The target was a CN hydrolase domain-containing protein from a Candidatus Bathyarchaeota archaeon.

Target sequence: MGVGFITYAAMTPEFQVMSRPERAAAMERLKGQAAEHDVHMLMWGHPYGVNENLIIVYESGKGVENYNNMVLDDQNVYVDSRTTVAVLEY

Starting nanobody, numbered sequentially along the chain: QVQLVESGGGLVQPGGSLRLSCVDSRSESYYYKRNWYRQAPGKERELVAALNSNGFTKYADSVKGRFTISRDNAKNTVYLQMRDLKPEDTAVYYCNLKSFLSGGDSPWGQGTQVTVSS

Here is the predicted structure of the unmutated complex.
Amino acid sequence: MGVGFITYAAMTPEFQVMSRPERAAAMERLKGQAAEHDVHMLMWGHPYGVNENLIIVYESGKGVENYNNMVLDDQNVYVDSRTTVAVLEY
Amino acid sequence: QVQLVESGGGLVQPGGSLRLSCVDSRSESYYYKRNWYRQAPGKERELVAALNSNGFTKYADSVKGRFTISRDNAKNTVYLQMRDLKPEDTAVYYCNLKSFLSGGDSPWGQGTQVTVSS
């Protein structure tokens, strides 16, 4: 059983103007980067009713330290993130 | 095309301070990793400091505690504040941008010379 991380964020201008296939490819690269830390991206999408336009759900069996290490990696998919730690039911 | 201009170098005595500047003409640098590198004659270019788009910083071990990278987004400028300078800090200092999405480094500018000598 792992720890879940629910991240709301703002897409950067460069990511936002990408086509749907280009966004999917970029997110696969981000998913691969996270997996190097044992942080697994389960899904991502575009929320409504909040200020953010990106949501990413991660899970790690090794907990918060691995997530914290992952967020130090460089990326310019998103900025201004907020993350809630959760136990996920799925 | 990205145009980055480094400035603020000079001749200083050991123990002195300098603040380097890197100006980005495009006004888009907020969303990119910003790096300072240095290169001494006959040596490889080495990363000195990095500022991720998320605000996180990293430093080479040789400069930790003495150098500080920062930014002023209103001026499209990234700074490298250097304190307690040592002769081994003598080098040409360069800045660049890096994008995770495109995977590329910006072209290198001419850099700014820092010389630390008695």

Every structure and binding outcome described here was computed rather than measured.

The first variant combined E28D, K58R and S102Y, and was predicted to weaken binding sharply relative to the starting nanobody, its parent. Binder Glu28 in CDR1 and Lys58 in CDR2 had made no lasting contact, while Ser102 in CDR3 only grazed target Glu14. The variant could not be placed reliably. A tyrosine may have crowded the edge of the interface, but the old contacts did not explain so large a loss.

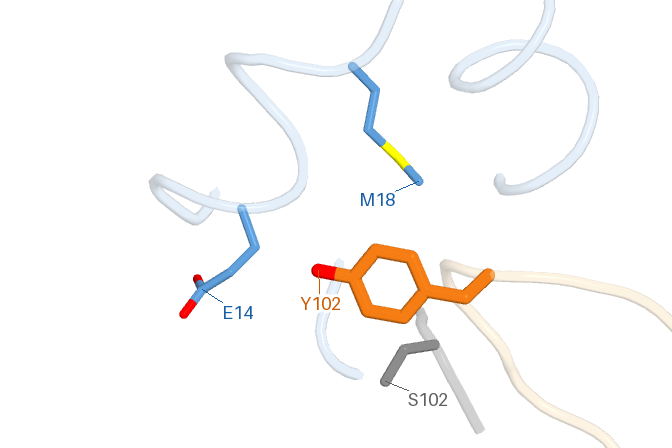
S102Y is shown with the old side chain in gray, the new one in orange, and target Glu14 and Met18 in blue. Throughout, dashed lines are the polar contacts of just the one model drawn; the text follows the consensus of the predictions, so the two can differ.

Y31R with F56W underperformed the parent by a wide margin in silico. Binder Tyr31 in CDR1 had rested against target Thr12, Pro13 and Val79, and binder Phe56 in CDR2 against target Leu72. No dependable complex emerged. Arginine would bring charge to a largely nonpolar patch and tryptophan would need more room, so either could have been responsible.

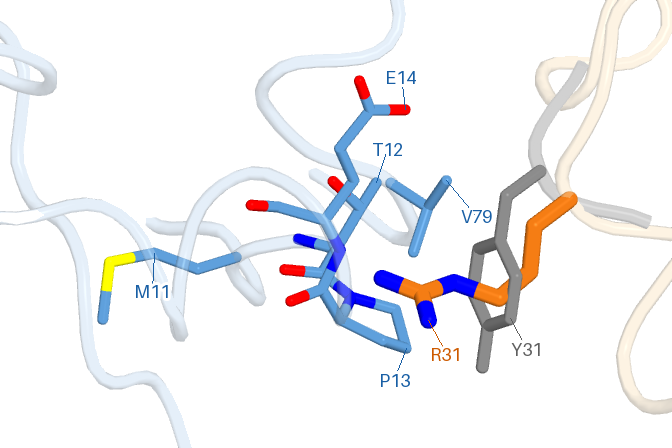
Y31R is overlaid on the parent's pose beside target Met11, Thr12, Pro13, Glu14 and Val79.

The combination of Y31N, Y32D and S53T was predicted to be strongly deleterious. It removed the ring at binder position 31 and replaced Tyr32, which had hydrogen-bonded to target Glu14, with an acid likely to repel that glutamate. It also added a methyl group to binder Ser53, a hydrogen-bond partner of the target's Gln75 backbone. The new contacts could not be established.

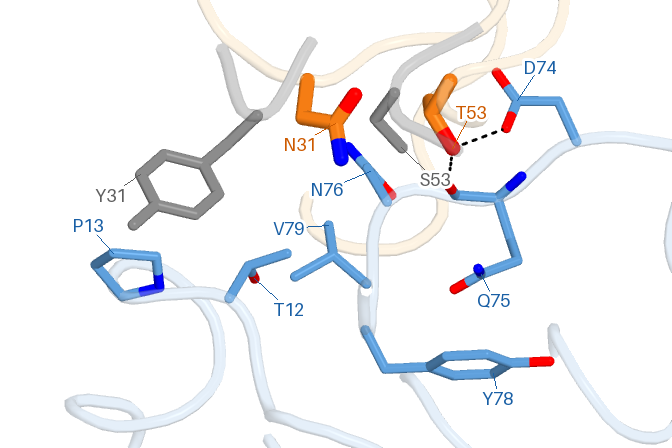
S53T and Y31N appear with target Thr12, Pro13, Asp74, Gln75, Asn76, Tyr78 and Val79.

Next came S53A, F56Y and L101I, which together were predicted to strengthen binding. Binder Ala53 gave up the serine's bond to target Gln75 but bonded through its own backbone to target Asp74, and binder Asn54 gained a hydrogen bond to the target's Asp73 backbone. Binder Tyr56 still lay against target Leu72. In CDR3, Ile101 kept the leucine's contacts with target Glu14, Phe15, Met18, Asn76 and Val77. CDR2 may have settled more comfortably against the target loop, although no change was tested alone. This variant became the parent.

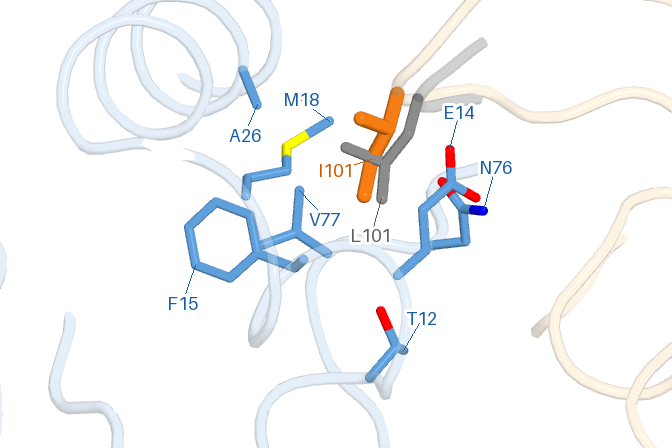
L101I is seen among target Thr12, Glu14, Phe15, Met18, Ala26, Asn76 and Val77.

A variant carrying A53S, F100W and S106T greatly underperformed that new parent in silico. Binder Phe100 in CDR3 had nestled between target Arg29, Leu30 and Gln33 on a helix and Asp74, Gln75 and Val77 on a loop, whereas binder Ser106 had no stable partner. With no trustworthy model of the variant, it was unclear whether the larger ring, the restored hydroxyl at position 53 or the whole combination was at fault.

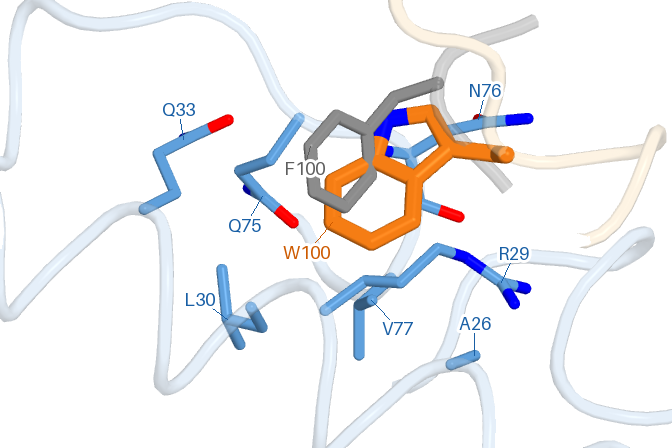
F100W is drawn with target Ala26, Arg29, Leu30, Gln33, Gln75, Asn76 and Val77.

A53S and F100W, made from the same parent without S106T, were also predicted to weaken binding severely, and again the binding mode was unresolved. The threonine was therefore not needed for the loss. Binder Ala53 and Phe100 had both touched target Asp74, so enlarging the two together may have disturbed the fit around that loop.

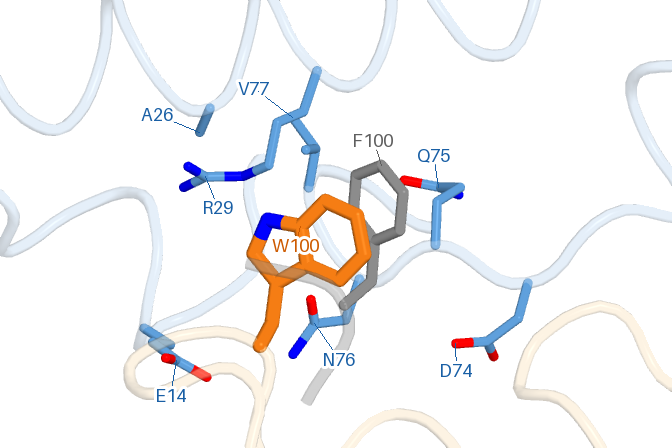
F100W is superimposed on the parent's pose near target Glu14, Ala26, Arg29 and Asp74 through Val77.

Y31F, A53V and S99R were together predicted to be highly deleterious. In the parent, binder Ser99 had hydrogen-bonded to target Glu14 and Asn76, in a space that might not hold an arginine. Valine added branching where the binder's backbone met target Asp74, and phenylalanine kept the ring of binder Tyr31 without its hydroxyl. Crowding was plausible, but there was no reliable structure to confirm it.

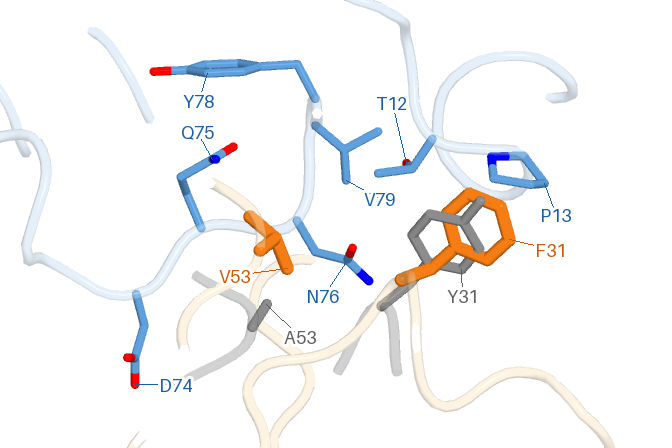
Y31F and A53V are shown alongside target Thr12, Pro13, Asp74, Gln75, Asn76, Tyr78 and Val79.

With K33S, Y56N and I101L, the nanobody underperformed badly in silico and found no well-defined position on the target. Binder Lys33 had lain against target Asp74, an opposite charge, and binder Tyr56 had covered target Leu72. Shortening those side chains seemed the likelier cause, since leucine at position 101 had already fitted in the starting design.

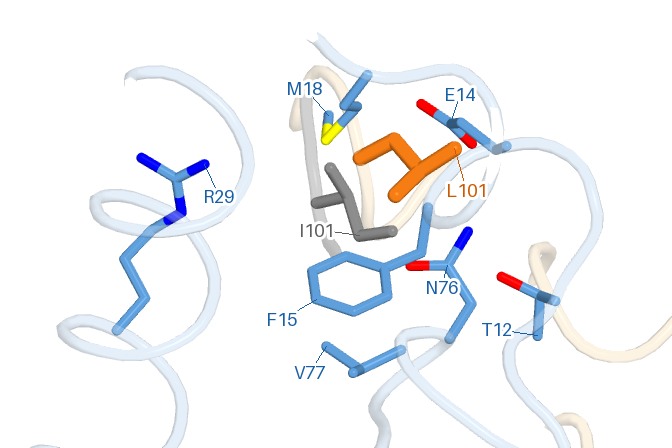
I101L is laid onto the parent's pose amid target Thr12, Glu14, Phe15, Met18, Arg29, Asn76 and Val77.

The next variant brought together E28D, F100W and G104S, and was predicted to be beneficial. Binder Trp100 kept all the phenylalanine's packing partners and added hydrogen bonds to target Gln33 and the Asp74 backbone, while its own backbone bonded to target Arg29 as well as Asn76. Binder positions 28 and 104 had no persistent contact before or after. Elsewhere, the hydrogen bonds from binder Tyr32 to target Glu14 and from binder Ala53 to target Asp74 were lost.

The indole, with its broader surface and NH donor, was the likeliest source of the gain, though it was not isolated. Its earlier poor results had both come alongside A53S, suggesting that its value depended on the surrounding sequence. All three changes were carried forward into the new parent.

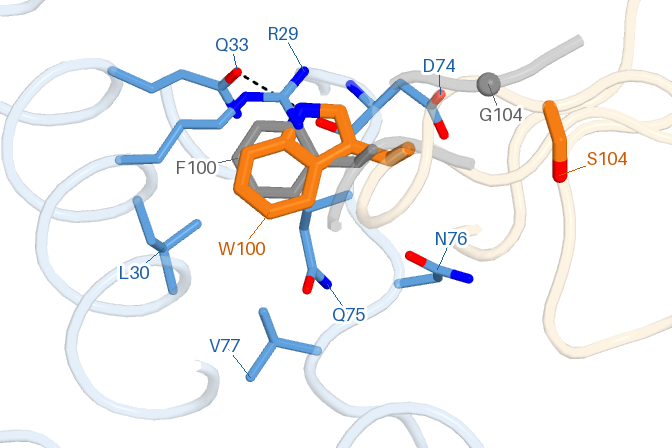
F100W and G104S appear with target Arg29, Leu30, Gln33 and Asp74 through Val77.

W100F paired with S102G was predicted to weaken binding greatly. Phenylalanine could not offer the indole's hydrogen bonding, and glycine in place of binder Ser102, which had only brushed target Glu14, may have loosened CDR3. The variant had no convincing placement, whereas earlier parents with Phe100 did, so the smaller ring was probably not the whole explanation.

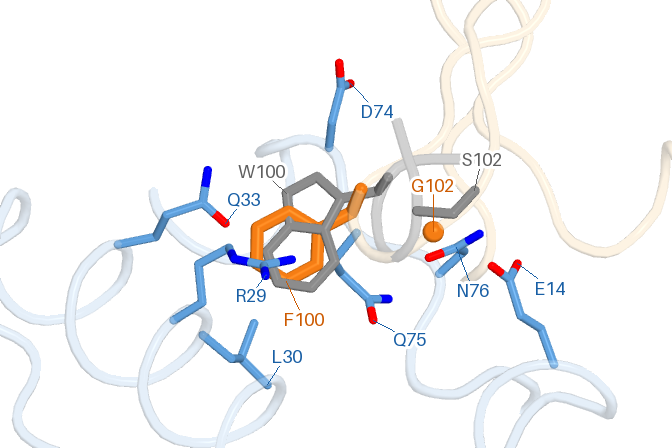
W100F and S102G are drawn beside target Glu14, Arg29, Leu30, Gln33, Asp74, Gln75 and Asn76.

I101L with S106T outperformed the parent in silico. Binder Leu101 touched the same target residues as the isoleucine, including the nonpolar Phe15, Met18 and Val77. Its backbone kept the hydrogen bond to target Asn76 and recovered one to Arg29 that this position had lacked in the parent. Binder Thr106, like the serine, made no steady contact. Leucine may have suited the backbone better next to Trp100, although an indirect effect of the threonine could not be excluded. Both changes were kept in the next parent.

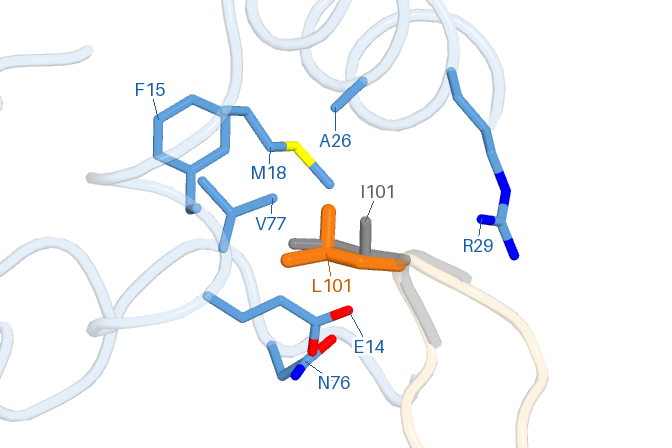
I101L is shown among target Glu14, Phe15, Met18, Ala26, Arg29, Asn76 and Val77.

Introducing Y56N, S99L and W100F was predicted to be strongly deleterious, and the nanobody shifted on the target. Binder Asn56 left target Leu72 and only skimmed Glu36, while binder Leu99 lost the serine's hydrogen bond to target Glu14 and found no stable replacement. Binder Phe100 still touched target Leu30, Gln33, Gln75 and Val77, but lost the hydrogen bonds to Gln33, Asp74 and Asn76. In CDR1, Tyr30 moved from target Val79 and Asp80 to Gln75 and Asn76, and binder Tyr32 came against target Arg29. These new contacts apparently could not make up for the lost ones.

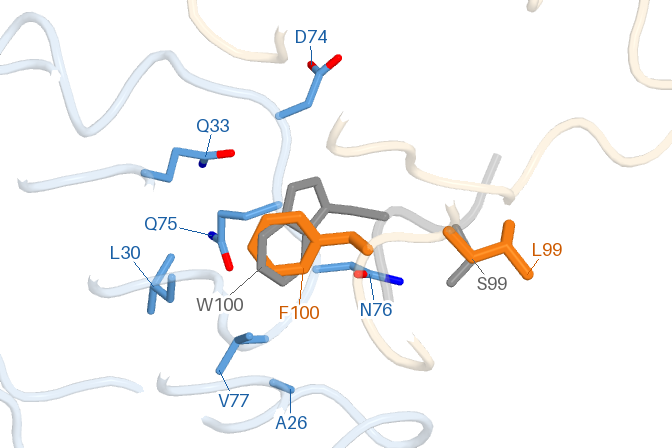
W100F and S99L are seen with target Ala26, Leu30, Gln33 and Asp74 through Val77.

A variant with Y31F, L101A and S102F heavily underperformed in silico, leaving its contacts uncertain. Alanine removed most of the side chain that had reached target Phe15, Met18 and Val77, a plausible cause of the loss. However, binder position 102 also gained a bulky ring near target Glu14, and Tyr31 of the binder lost its hydroxyl, so the effects could not be separated.

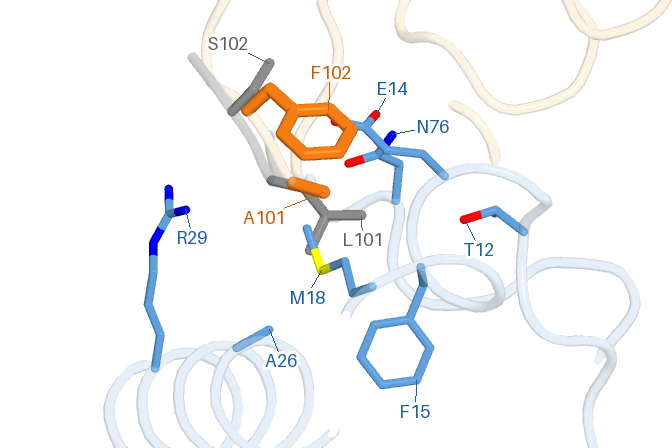
L101A and S102F are overlaid on the parent's pose with target Thr12, Glu14, Phe15, Met18, Ala26, Arg29 and Asn76.

N52L and S99D were jointly predicted to weaken binding markedly. Binder Asn52 in CDR2 had hydrogen-bonded to the target's Leu72 backbone and leaned on Asp74, a polar role that a leucine side chain could not fill. Aspartate at binder position 99 would put a negative charge beside target Glu14. Both explanations were inferred from the parent, as the variant gave no credible complex.

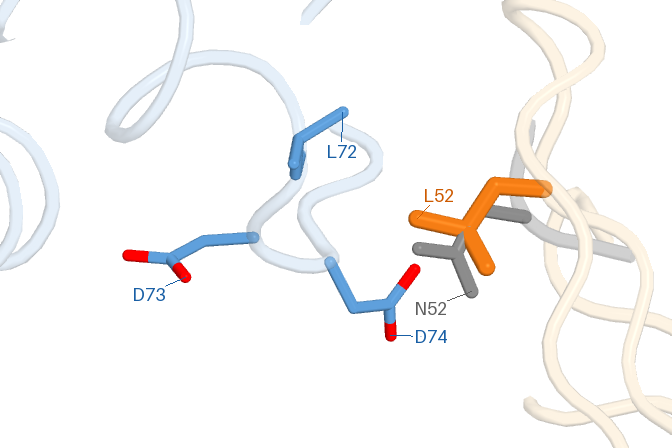
N52L is superimposed on the parent's pose next to target Leu72, Asp73 and Asp74.

The set of N54K, L101T and S102N was predicted to be severely deleterious. Binder Asn54 had hydrogen-bonded to the backbone of target Val71, a geometry that a long, flexible lysine might not reproduce. Threonine at binder position 101 offered a smaller, more polar group to a largely hydrophobic patch. The variant's orientation was uncertain, as was any contribution from the peripheral change at 102.

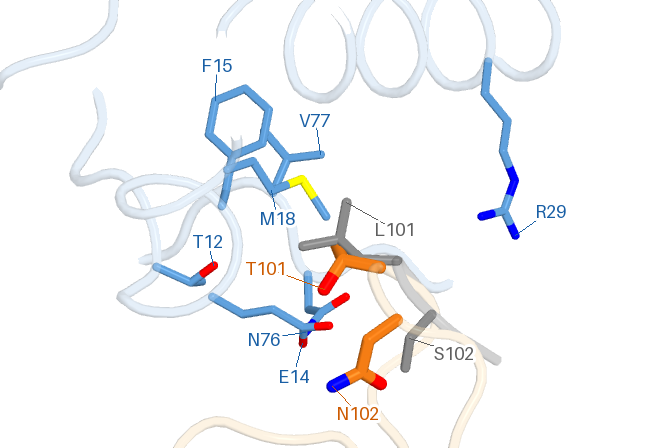
L101T and S102N are laid onto the parent's pose near target Thr12, Glu14, Phe15, Met18, Arg29, Asn76 and Val77.

Y32T with W100Y underperformed the parent by a large margin in silico. In that parent, binder Tyr32 again hydrogen-bonded to target Glu14 and also lay against Asn76, and threonine was probably too short to do both. Tyrosine at binder position 100 remained aromatic but had less surface than tryptophan and a differently placed donor. No reliable arrangement was found to show which mattered more.

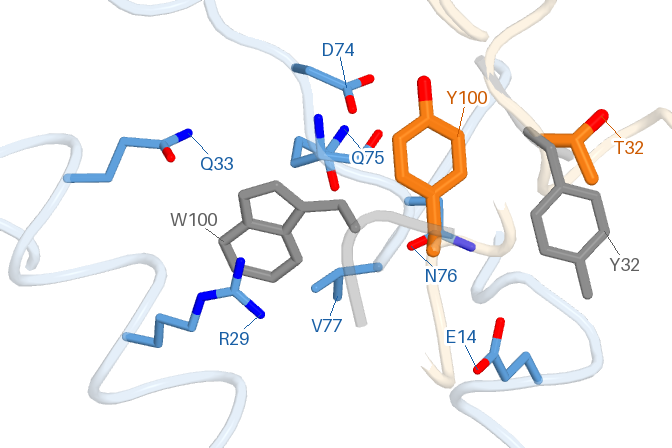
W100Y and Y32T are overlaid on the parent's pose with target Glu14, Arg29, Gln33 and Asp74 through Val77.

The best design overall was thus the variant produced by I101L and S106T. It differed from the start by E28D, S53A, F56Y, F100W, G104S and S106T, position 101 having returned to leucine. It far outperformed the starting nanobody in silico, and its interface was modelled with confidence.

Final sequence: QVQLVESGGGLVQPGGSLRLSCVDSRSDSYYYKRNWYRQAPGKERELVAALNANGYTKYADSVKGRFTISRDNAKNTVYLQMRDLKPEDTAVYYCNLKSWLSGSDTPWGQGTQVTVSS

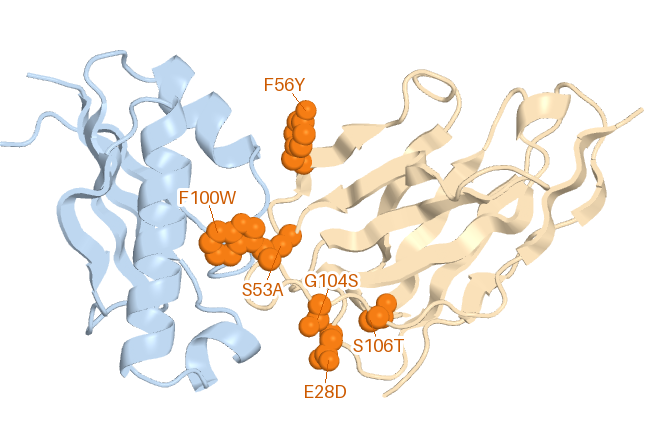
The whole final complex shows the target in pale blue, the binder in pale orange, and the side chains that differ from the start as orange spheres.

Taken together, the predictions favored a binder anchored by neighboring CDR3 residues. Tryptophan at 100 bridged the target's Arg29 to Gln33 helix and Asp74 to Val77 loop, while leucine at 101 covered target Phe15, Met18 and Val77. Isoleucine fitted there too, but variants with alanine or threonine fared poorly. Beside these anchors, a small, neutral serine at binder position 99 suited target Glu14.

In CDR1, the favored design kept Tyr30 against target Val79 and Asp80, Tyr31 over target Thr12 and Pro13, Tyr32 bonded to target Glu14, and Lys33 beside target Asp74. In CDR2, it used asparagines at 52 and 54 to bond to the target backbone, alanine at 53, and tyrosine at 56 over target Leu72.

Because changes always came in groups, the warnings about individual positions remained inferences. The predictions disfavored variants that placed acids near target Glu14, put bulk or charge at binder position 99, shrank the hydrophobic anchors, removed the binder's rings at 31, 32 or 56, or paired its Trp100 with Ser53. They also favored leaving binder Ser102 alone, since every variant that replaced it underperformed despite its slight contact with the target.